User: The target is immunity protein 51 of a polymorphic toxin system from Actinomycetes.

Target sequence: MSSSSPYLLVEEPTFVARFLLDPADSEESVANVDAFVDLPDASCWVLTIFTVDEVRRLLGVWRETGEVANGSYFYGVDAVIVPAPGIAVMTAAIRELVRSGDITSAGIRSEGSF

Starting antibody Fv, numbered sequentially along each chain: VH: EVQLVESGGGLVQPGKSLKLSCEASGFTFSSYAMHWVRQAPGRGLESVAYISGSGRDIKYADAVKGRFTVSRDNAKNLLFLQMNILKSEDTAMYYCARGYLELDYWGQGTMVTVSS VL: DIQMTQSPSSLPASLGDRVTINCQASQDISKYLNWYQQKPGKAPKLLIYYADRLEDGVPSRFSGSGSGRDSSFTISSLESEDIGSYYCQQATTLPVTFGPGTKLEIK

Predicted structure:
């Protein structure tokens, strides 16, 4: 990245995680974030990471708006649910997914994403 | 303490089948990707197969594609290698090893000899 | 497949020597390169990952360096227990691939 980046970067020996952190969120409190996991083979895997409480909150909001069949379910092909907010918790989950090799099953492979 | 113990090796005739097992202990088996790596006598290390922790992502070396099948039983902490249509060039010590791209623990191996 | 080469293939050395083994990849692998030691009759053991990071419990006389296509492994002062074969391994694509090995012998 040759200029200022909208991503928070976390670099590890076997991956780089890029979190698309909303300016209103903090590293300690973020509960809903897009993450891009760059692997050594230059592949990139997209995750949407939610806390349990954020999933509950979204289902409640959808019940009120009528969206997603009145909040009758939560579904995402790239969804990863963590027990607590913050980049540290989310990074630990990513590290486990990379260590198991299951990042390539949990995430969606990015094609031309930046 | 981390342990990986291979078994199922032996003498087998060309064209026959053999199934190797690897029993894991001392760590959460399902949280680790696993590999089979072989070493022909007097030769170097050669990857055979890779399997992710869930078993959903699998890769094979070209030399064994269509003949070998890797699988795992996470409830029993077992990794398997089913070897079909064995050839003399499959003669090797077979190791199981854990890790995604860094193979940080290896078993002691089980010897497979393919000879008529 | 990424092809890996090593030099030398065989390396006789004396106790206390500084020993260097080189590894080359057929394409750029950045710092995604591991080193393994295999003592006679034993399974391989991971020594170094990410080109230059020591695995826990590995003596500090072992080190690694490099990036891109070229990497090296060094033993700063050879000890008798270091006899065996050394393998580099590319850590970018699956299945992983190993170099052909370097046999280290004490004279």
């Amino acid at each position: 990245m040759s200029s200022s980046s909208p991503y928070l970067l976390v670099e590890e020996p076997t991956f780089v995680a890029r979190f698309l952190l909303d300016p209103a969120d903090s590293e300690e409190s973020v509960a809903n974030v897009d993450a891009f996991v760059d692997l050594p083979d230059a592949s990139c895997w997209v995750l949407t990471i939610f806390t349990v409480d954020e999933v509950r909150r979204l289902l409640g909001v959808w019940r009120e708006t009528g969206e997603v069949a009145n909040g009758s379910y939560f579904y995402g092909v790239d969804a990863v649910i963590v027990p607590a907010p913050g980049i540290a918790v989310m990074t630990a989950a990513i590290r486990e997914l990379v260590r198991s090799g299951d990042i390539t099953s949990a995430g969606i492979r990015s094609e031309g994403s930046f | 303490e981390v342990q990986l113990v291979e078994s199922g090796g032996g003498l087998v005739q060309p064209g026959k089948s053999l199934k190797l097992s690897c029993e894991a202990s001392g760590f959460t088996f399902s949280s680790y990707a696993m590999h089979w790596v072989r070493q022909a006598p007097g030769r170097g290390l050669e990857s055979v197969a890779y399997i992710s922790g869930s078993g959903r992502d699998i890769k094979y070396a070209d030399a064994v594609k269509g003949r070998f099948t890797v699988s795992r039983d996470n409830a029993k902490n077992l990794l398997f290698l089913q070897m079909n249509i064995l050839k003399s060039e499959d003669t090797a010590m077979y190791y199981c090893a854990r890790g995604y791209l860094e193979l940080d623990y290896w078993g002691q191996g089980t010897m497979v000899t393919v000879s008529s | 497949d990424i092809q890996m080469t090593q030099s030398p293939s065989s390396l006789p050395a004396s106790l206390g020597d500084r020993v260097t083994i080189n590894c080359q990849a057929s394409q750029d692998i950045s710092k995604y390169l591991n080193w393994y030691q295999q003592k006679p009759g034993k399974a391989p053991k991971l020594l170094i990952y990410y080109a230059d990071r020591l695995e826990d419990g590995v003596p500090s006389r072992f080190s690694g360096s490099g990036s891109g296509r070229d990497s090296s492994f060094t033993i700063s002062s050879l000890e008798s227990e270091d006899i065996g074969s050394y393998y580099c391994q590319q850590a970018t694509t699956l299945p992983v691939t190993f170099g052909p090995g370097t046999k280290l012998e004490i004279k």

All structures and binding changes here are computed predictions, unconfirmed by measurement.

Is binding expected to weaken with S to N at VH position 31 and R to K at VH position 56?

Expert: No, better binding is predicted, and this mutant becomes the baseline. In CDR-H1, S31's backbone hydrogen bond with target S100 gives way to a glancing contact from N31. In CDR-H2, K56 rests against target S105, as arginine does. These contacts don't explain the gain.

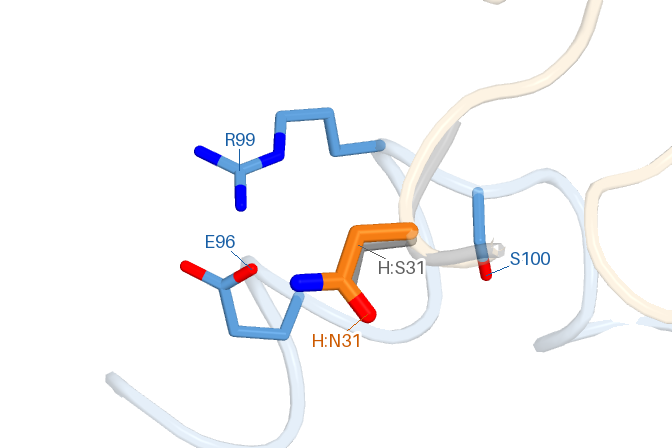
S to N at VH position 31 near target R99 and S100, with the old side chain gray, the new orange and target residues blue. In every panel, a dashed line is a polar contact in that particular model; a bond that most other predictions lack is treated as absent in the text.

User: Is binding diminished by A to P at VH position 33 and G to L at VH position 53?

Expert: Yes, predicted binding is greatly diminished, and no reliable pose emerges. In the baseline, VH A33 grazes target residues 99 to 101, and VH G53 bonds backbone to backbone with target S100. Rigid proline or bulky leucine may prevent this close approach.

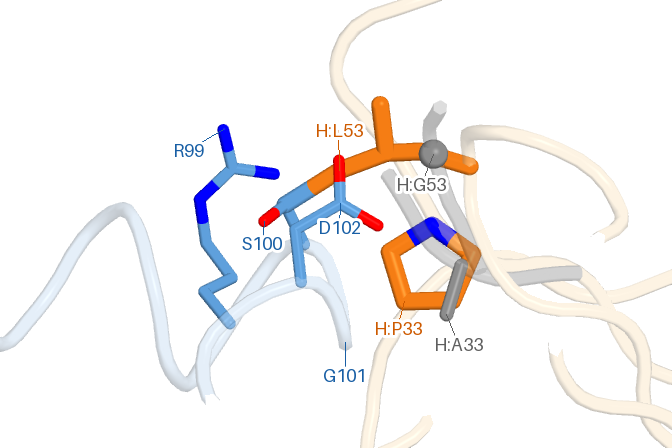
The VH 33 and 53 mutations near target S100 and G101.

User: So if I introduce Y to F at VH position 100, E to D at VH position 102 and L to P at VL position 94, does binding go down?

Expert: No, it is predicted to go up, and all three join the baseline. In CDR-H3, F100 keeps tyrosine's packing against target V98 and G101, suggesting the hydroxyl is dispensable, while VH D102 only brushes target T14. In CDR-L3, position 94 makes no lasting contact either way, but T92 gains packing against target D41, and T93 a hydrogen bond to it. Proline may reshape that loop, though no mutation is isolated.

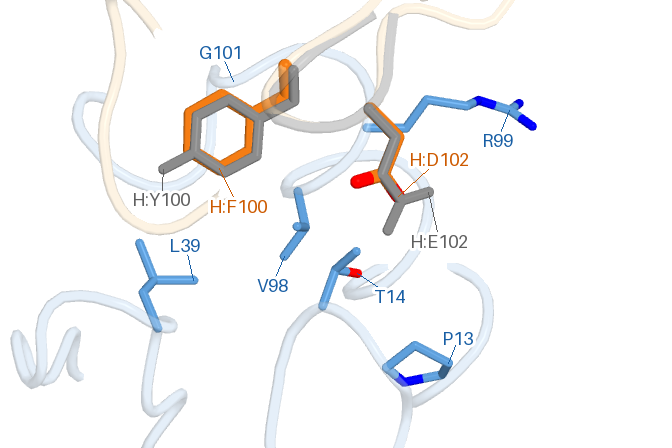
The VH 100 and 102 mutations near target T14, V98 and G101.

User: Would one expect Y to F at VH position 32 and T to D at VL position 92 to weaken binding?

Expert: Yes, binding is expected to be far weaker, with no dependable pose. Baseline VH Y32 lies against target R99, while VL T92 meets target P40 and D41. Aspartate could repel that D41, though the lost tyrosine hydroxyl may also matter.

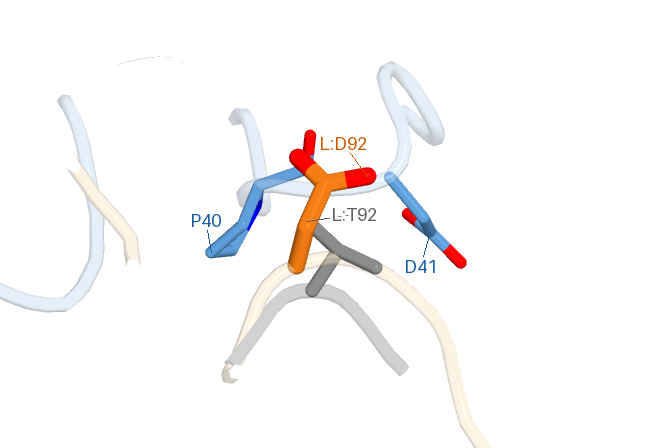
The VL 92 mutation near target P40 and D41.

User: Is binding reduced with N to G at VH position 31 and D to E at VH position 57?

Expert: No, predicted binding is about the same, so the baseline stays. VH G31 gains a backbone hydrogen bond to target R99. In CDR-H2, the longer E57 trades a hydrogen bond to target T104 for packing against T104 and S105. The changes may cancel, or both may matter little.

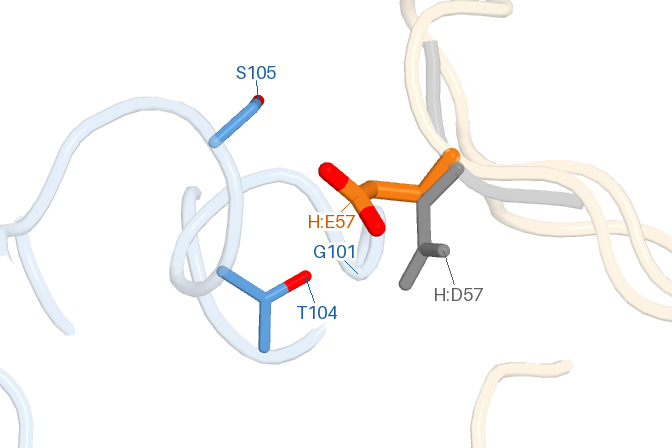
The VH 57 mutation near target T104 and S105.

User: If VH gets S to D at position 54, D to W at position 57 and L to F at position 101, does binding drop?

Expert: Yes, it drops sharply in the prediction, leaving the pose uncertain. Baseline VH S54 and D57 hydrogen-bond to target D102 and T104 respectively, and VH L101 leans on target P40. A carboxylate facing target D102 may be repelled, and the larger rings may not fit.

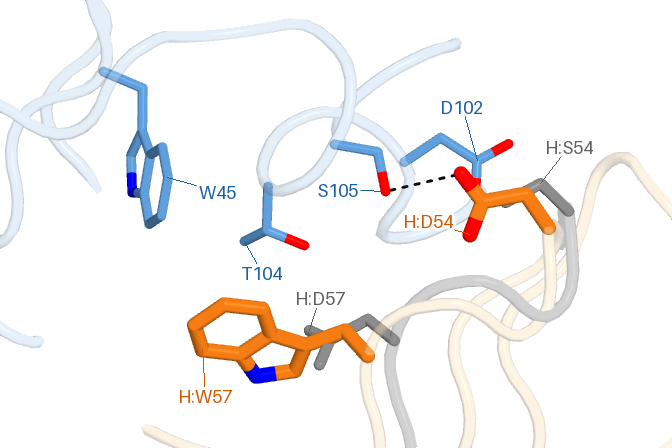
The VH 54 and 57 mutations near target D102 and T104.

User: Would one anticipate poorer binding from I to L at VL position 29 and Y to I at VL position 50?

Expert: No, better binding is expected, and both enter the baseline. Position 29, in CDR-L1, has no stable target contact before or after. In CDR-L2, I50 preserves the packing against target P13, and R53 now joins it. The smaller isoleucine may make room for that arginine, though VL L29 could contribute indirectly.

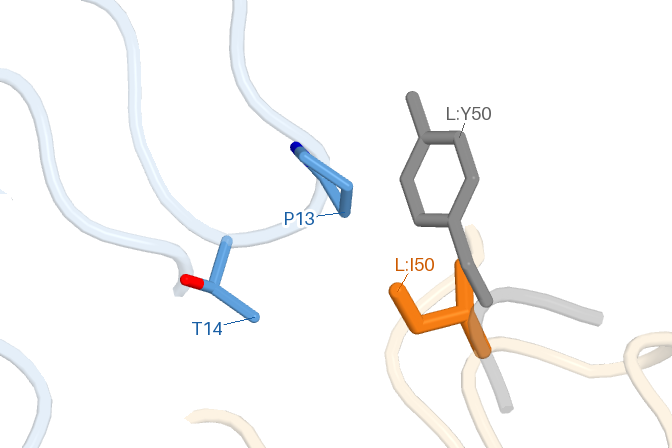
The VL 50 mutation near target P13 and T14.

User: Is binding diminished by Y to K at VH position 32 and F to R at VH position 100?

Expert: Yes, modelled binding is diminished. VH K32 loses tyrosine's packing against target R99, and VH R100 keeps target G101 but loses V98. The backbone bond between VH A33 and target S100 also disappears. Rings probably fit this surface better than flexible, positive side chains.

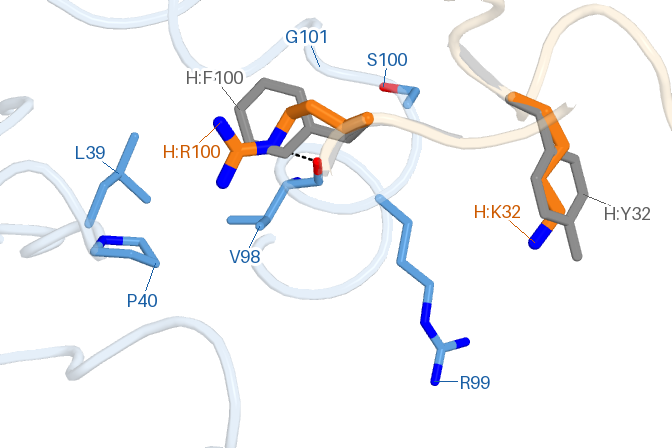
The VH 32 and 100 mutations near target V98, R99 and G101.

User: So with N to D at VH position 31, L to R at VH position 101 and T to I at VL position 92, does binding fall?

Expert: Yes, it is predicted to fall. VH D31 forms a salt bridge with target R99 but sits near the negative target E96. VH R101 still meets target P40 and adds a hydrogen bond to target T14's backbone. VL I92 keeps target P40 but loses both packing and backbone bonding with D41. That loss and the repulsion may outweigh the new bonds.

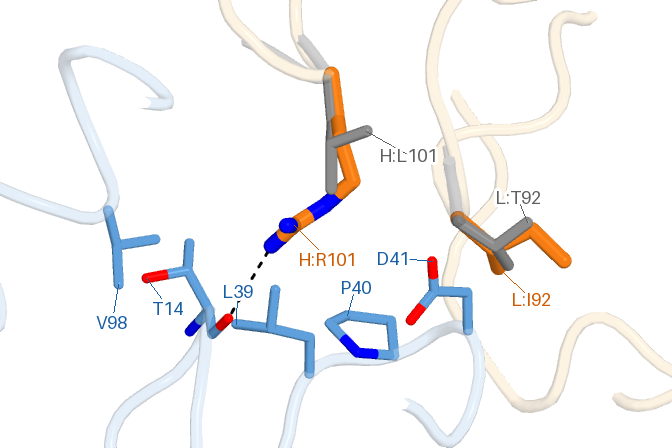
The VL 92 and VH 101 mutations near target T14, P40 and D41.

User: Is binding expected to suffer from Y to D at VH position 32, Y to E at VH position 50 and A to V at VL position 91?

Expert: Yes, it is expected to be much weaker, without a trustworthy pose. Baseline VH Y50 only skims target S100 and G101, as VL A91 does target P40. Removing the VH Y32 ring from target R99 may hurt, as may adding acids near an already acidic site.

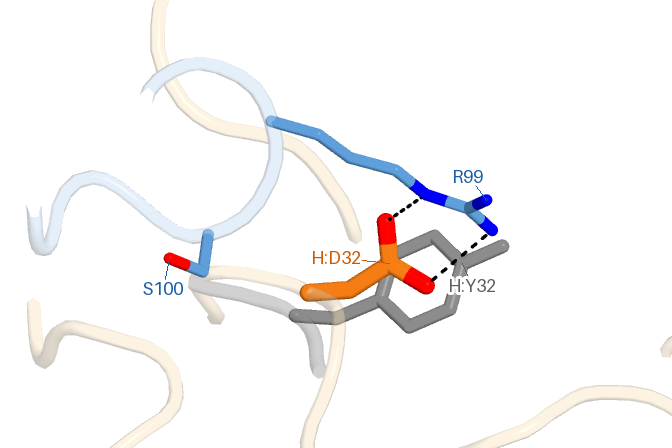
The VH 32 mutation near target R99 and S100.

User: Is binding lessened by Y to G at VH position 50 and S to R at VH position 52?

Expert: Yes, computed binding is far weaker, and the pose is unresolved. In CDR-H2, the small S52 fits against target G101 and hydrogen-bonds to target D102. Arginine may be too large despite its complementary charge, and glycine may loosen the loop.

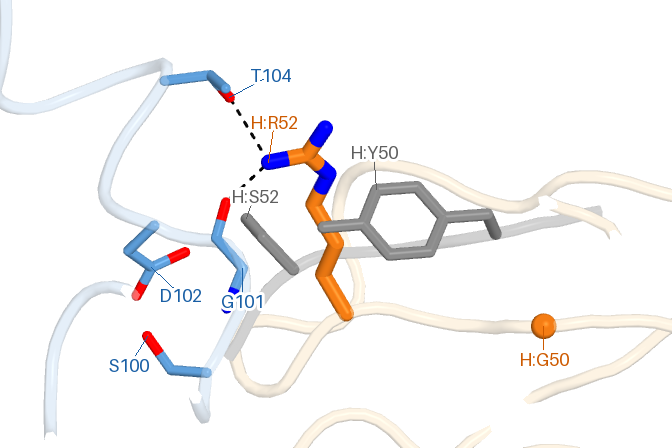
The VH 50 and 52 mutations near target G101 and D102.

User: If I introduce S to E at VH position 52 and T to S at VL position 93, does binding go down?

Expert: Yes, predicted binding drops steeply. VH E52 loses serine's hydrogen bond to target D102 and puts a like charge beside it. VL S93 still touches target D41 but no longer bonds to it. New hydrogen bonds from VH E52 to target S105 and VH N31 to target S100 apparently cannot compensate.

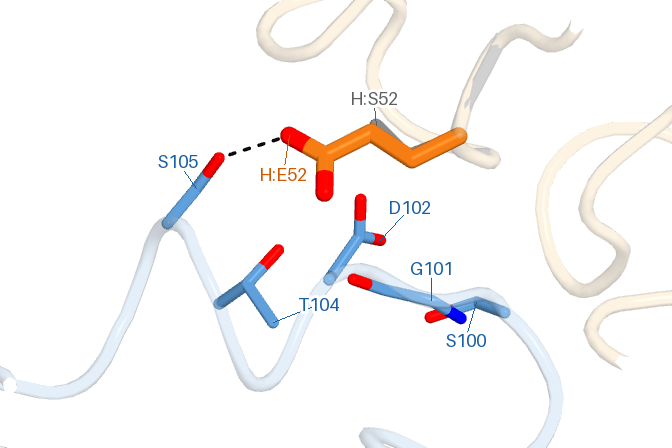
The VH 52 mutation near target D102 and S105.

User: Would binding be expected to weaken when VH carries N to D at position 31, D to A at position 57 and F to N at position 100?

Expert: Yes, it is predicted to be far weaker. VH D31 again pairs with target R99 near E96, VH A57 loses the bond to target T104, and VH N100 replaces ring packing with a hydrogen bond to target V98's backbone. VH L101 also leaves target P40, and VL T92 and T93 lose their bonds to target D41, suggesting a wider shift.

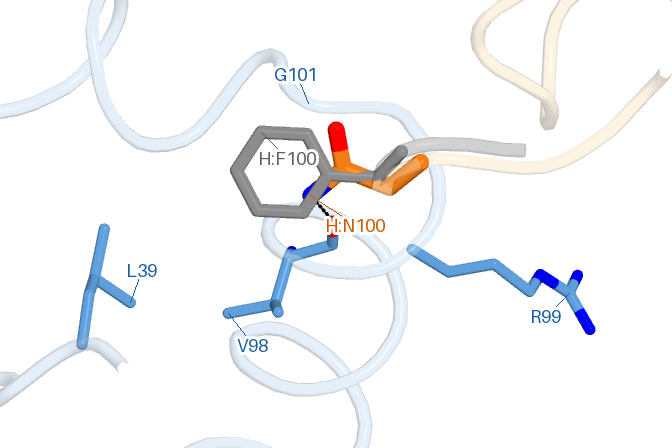
The VH 100 mutation near target V98 and G101.

User: Is binding diminished with A to E at VH position 33, I to E at VL position 50 and T to Y at VL position 92?

Expert: Yes, it is predicted to be greatly diminished, with no convincing pose. Baseline VH A33 bonds to target S100's backbone, VL I50 covers target P13, and VL T92 engages target P40 and D41. Charge beside the nonpolar proline, or bulk at either backbone bond, could be responsible.

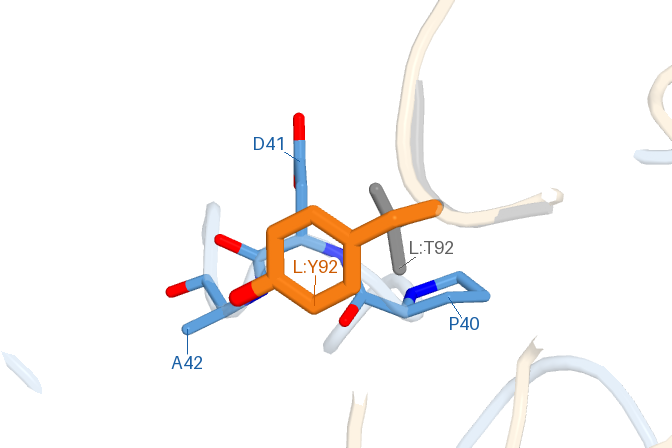
The VL 92 mutation, overlaid on the baseline pose, near target P40 and D41.

User: So with S to Y at VH position 54 and D to N at VH position 57, does binding decline?

Expert: Yes, modelled binding declines sharply, and the mutant cannot be placed reliably. Tyrosine may be too large to reproduce serine's bonding to target D102, while asparagine removes a charge and may alter the bond to target T104.

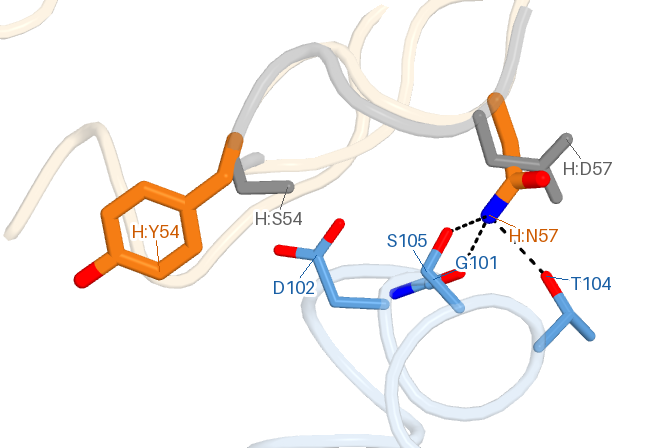
The VH 54 and 57 mutations near target D102 and T104.

User: Which design is best overall, and what does this target want?

Expert: The current baseline, with VH N31, K56, F100 and D102 and VL L29, I50 and P94, is predicted to bind far better than the start, with a confidently modelled interface.

Its sequence: VH: EVQLVESGGGLVQPGKSLKLSCEASGFTFSNYAMHWVRQAPGRGLESVAYISGSGKDIKYADAVKGRFTVSRDNAKNLLFLQMNILKSEDTAMYYCARGFLDLDYWGQGTMVTVSS VL: DIQMTQSPSSLPASLGDRVTINCQASQDLSKYLNWYQQKPGKAPKLLIYIADRLEDGVPSRFSGSGSGRDSSFTISSLESEDIGSYYCQQATTPPVTFGPGTKLEIK

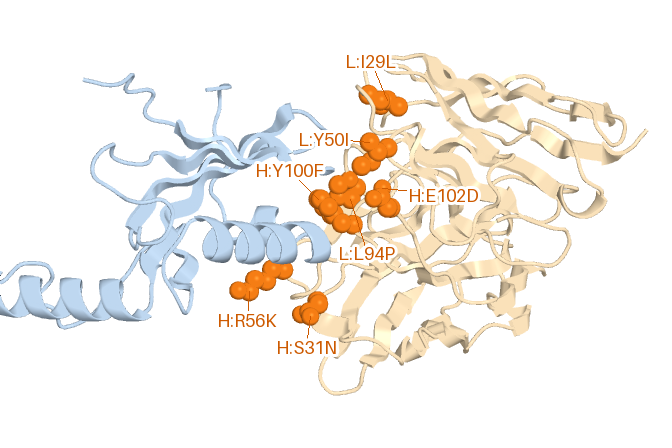
The final complex, with the target pale blue, the binder pale orange and mutated side chains as orange spheres.

The predictions favor small residues at VH 33 and 53 for backbone bonding to target S100, and serines at VH 52 and 54 for target D102. They favor rings at VH 32, against target R99, and VH 100, against target V98 and G101, with either acid apparently tolerated at VH 57 beside target T104. Nonpolar VH L101 and VL I50 suit target P40 and P13 respectively, while threonines at VL 92 and 93 hold target D41.

They disfavor acids facing target D41 or D102, bulk at the small CDR-H2 positions, and trading ring packing for polar contacts. Because every mutant combines mutations, these preferences for single positions remain inferences.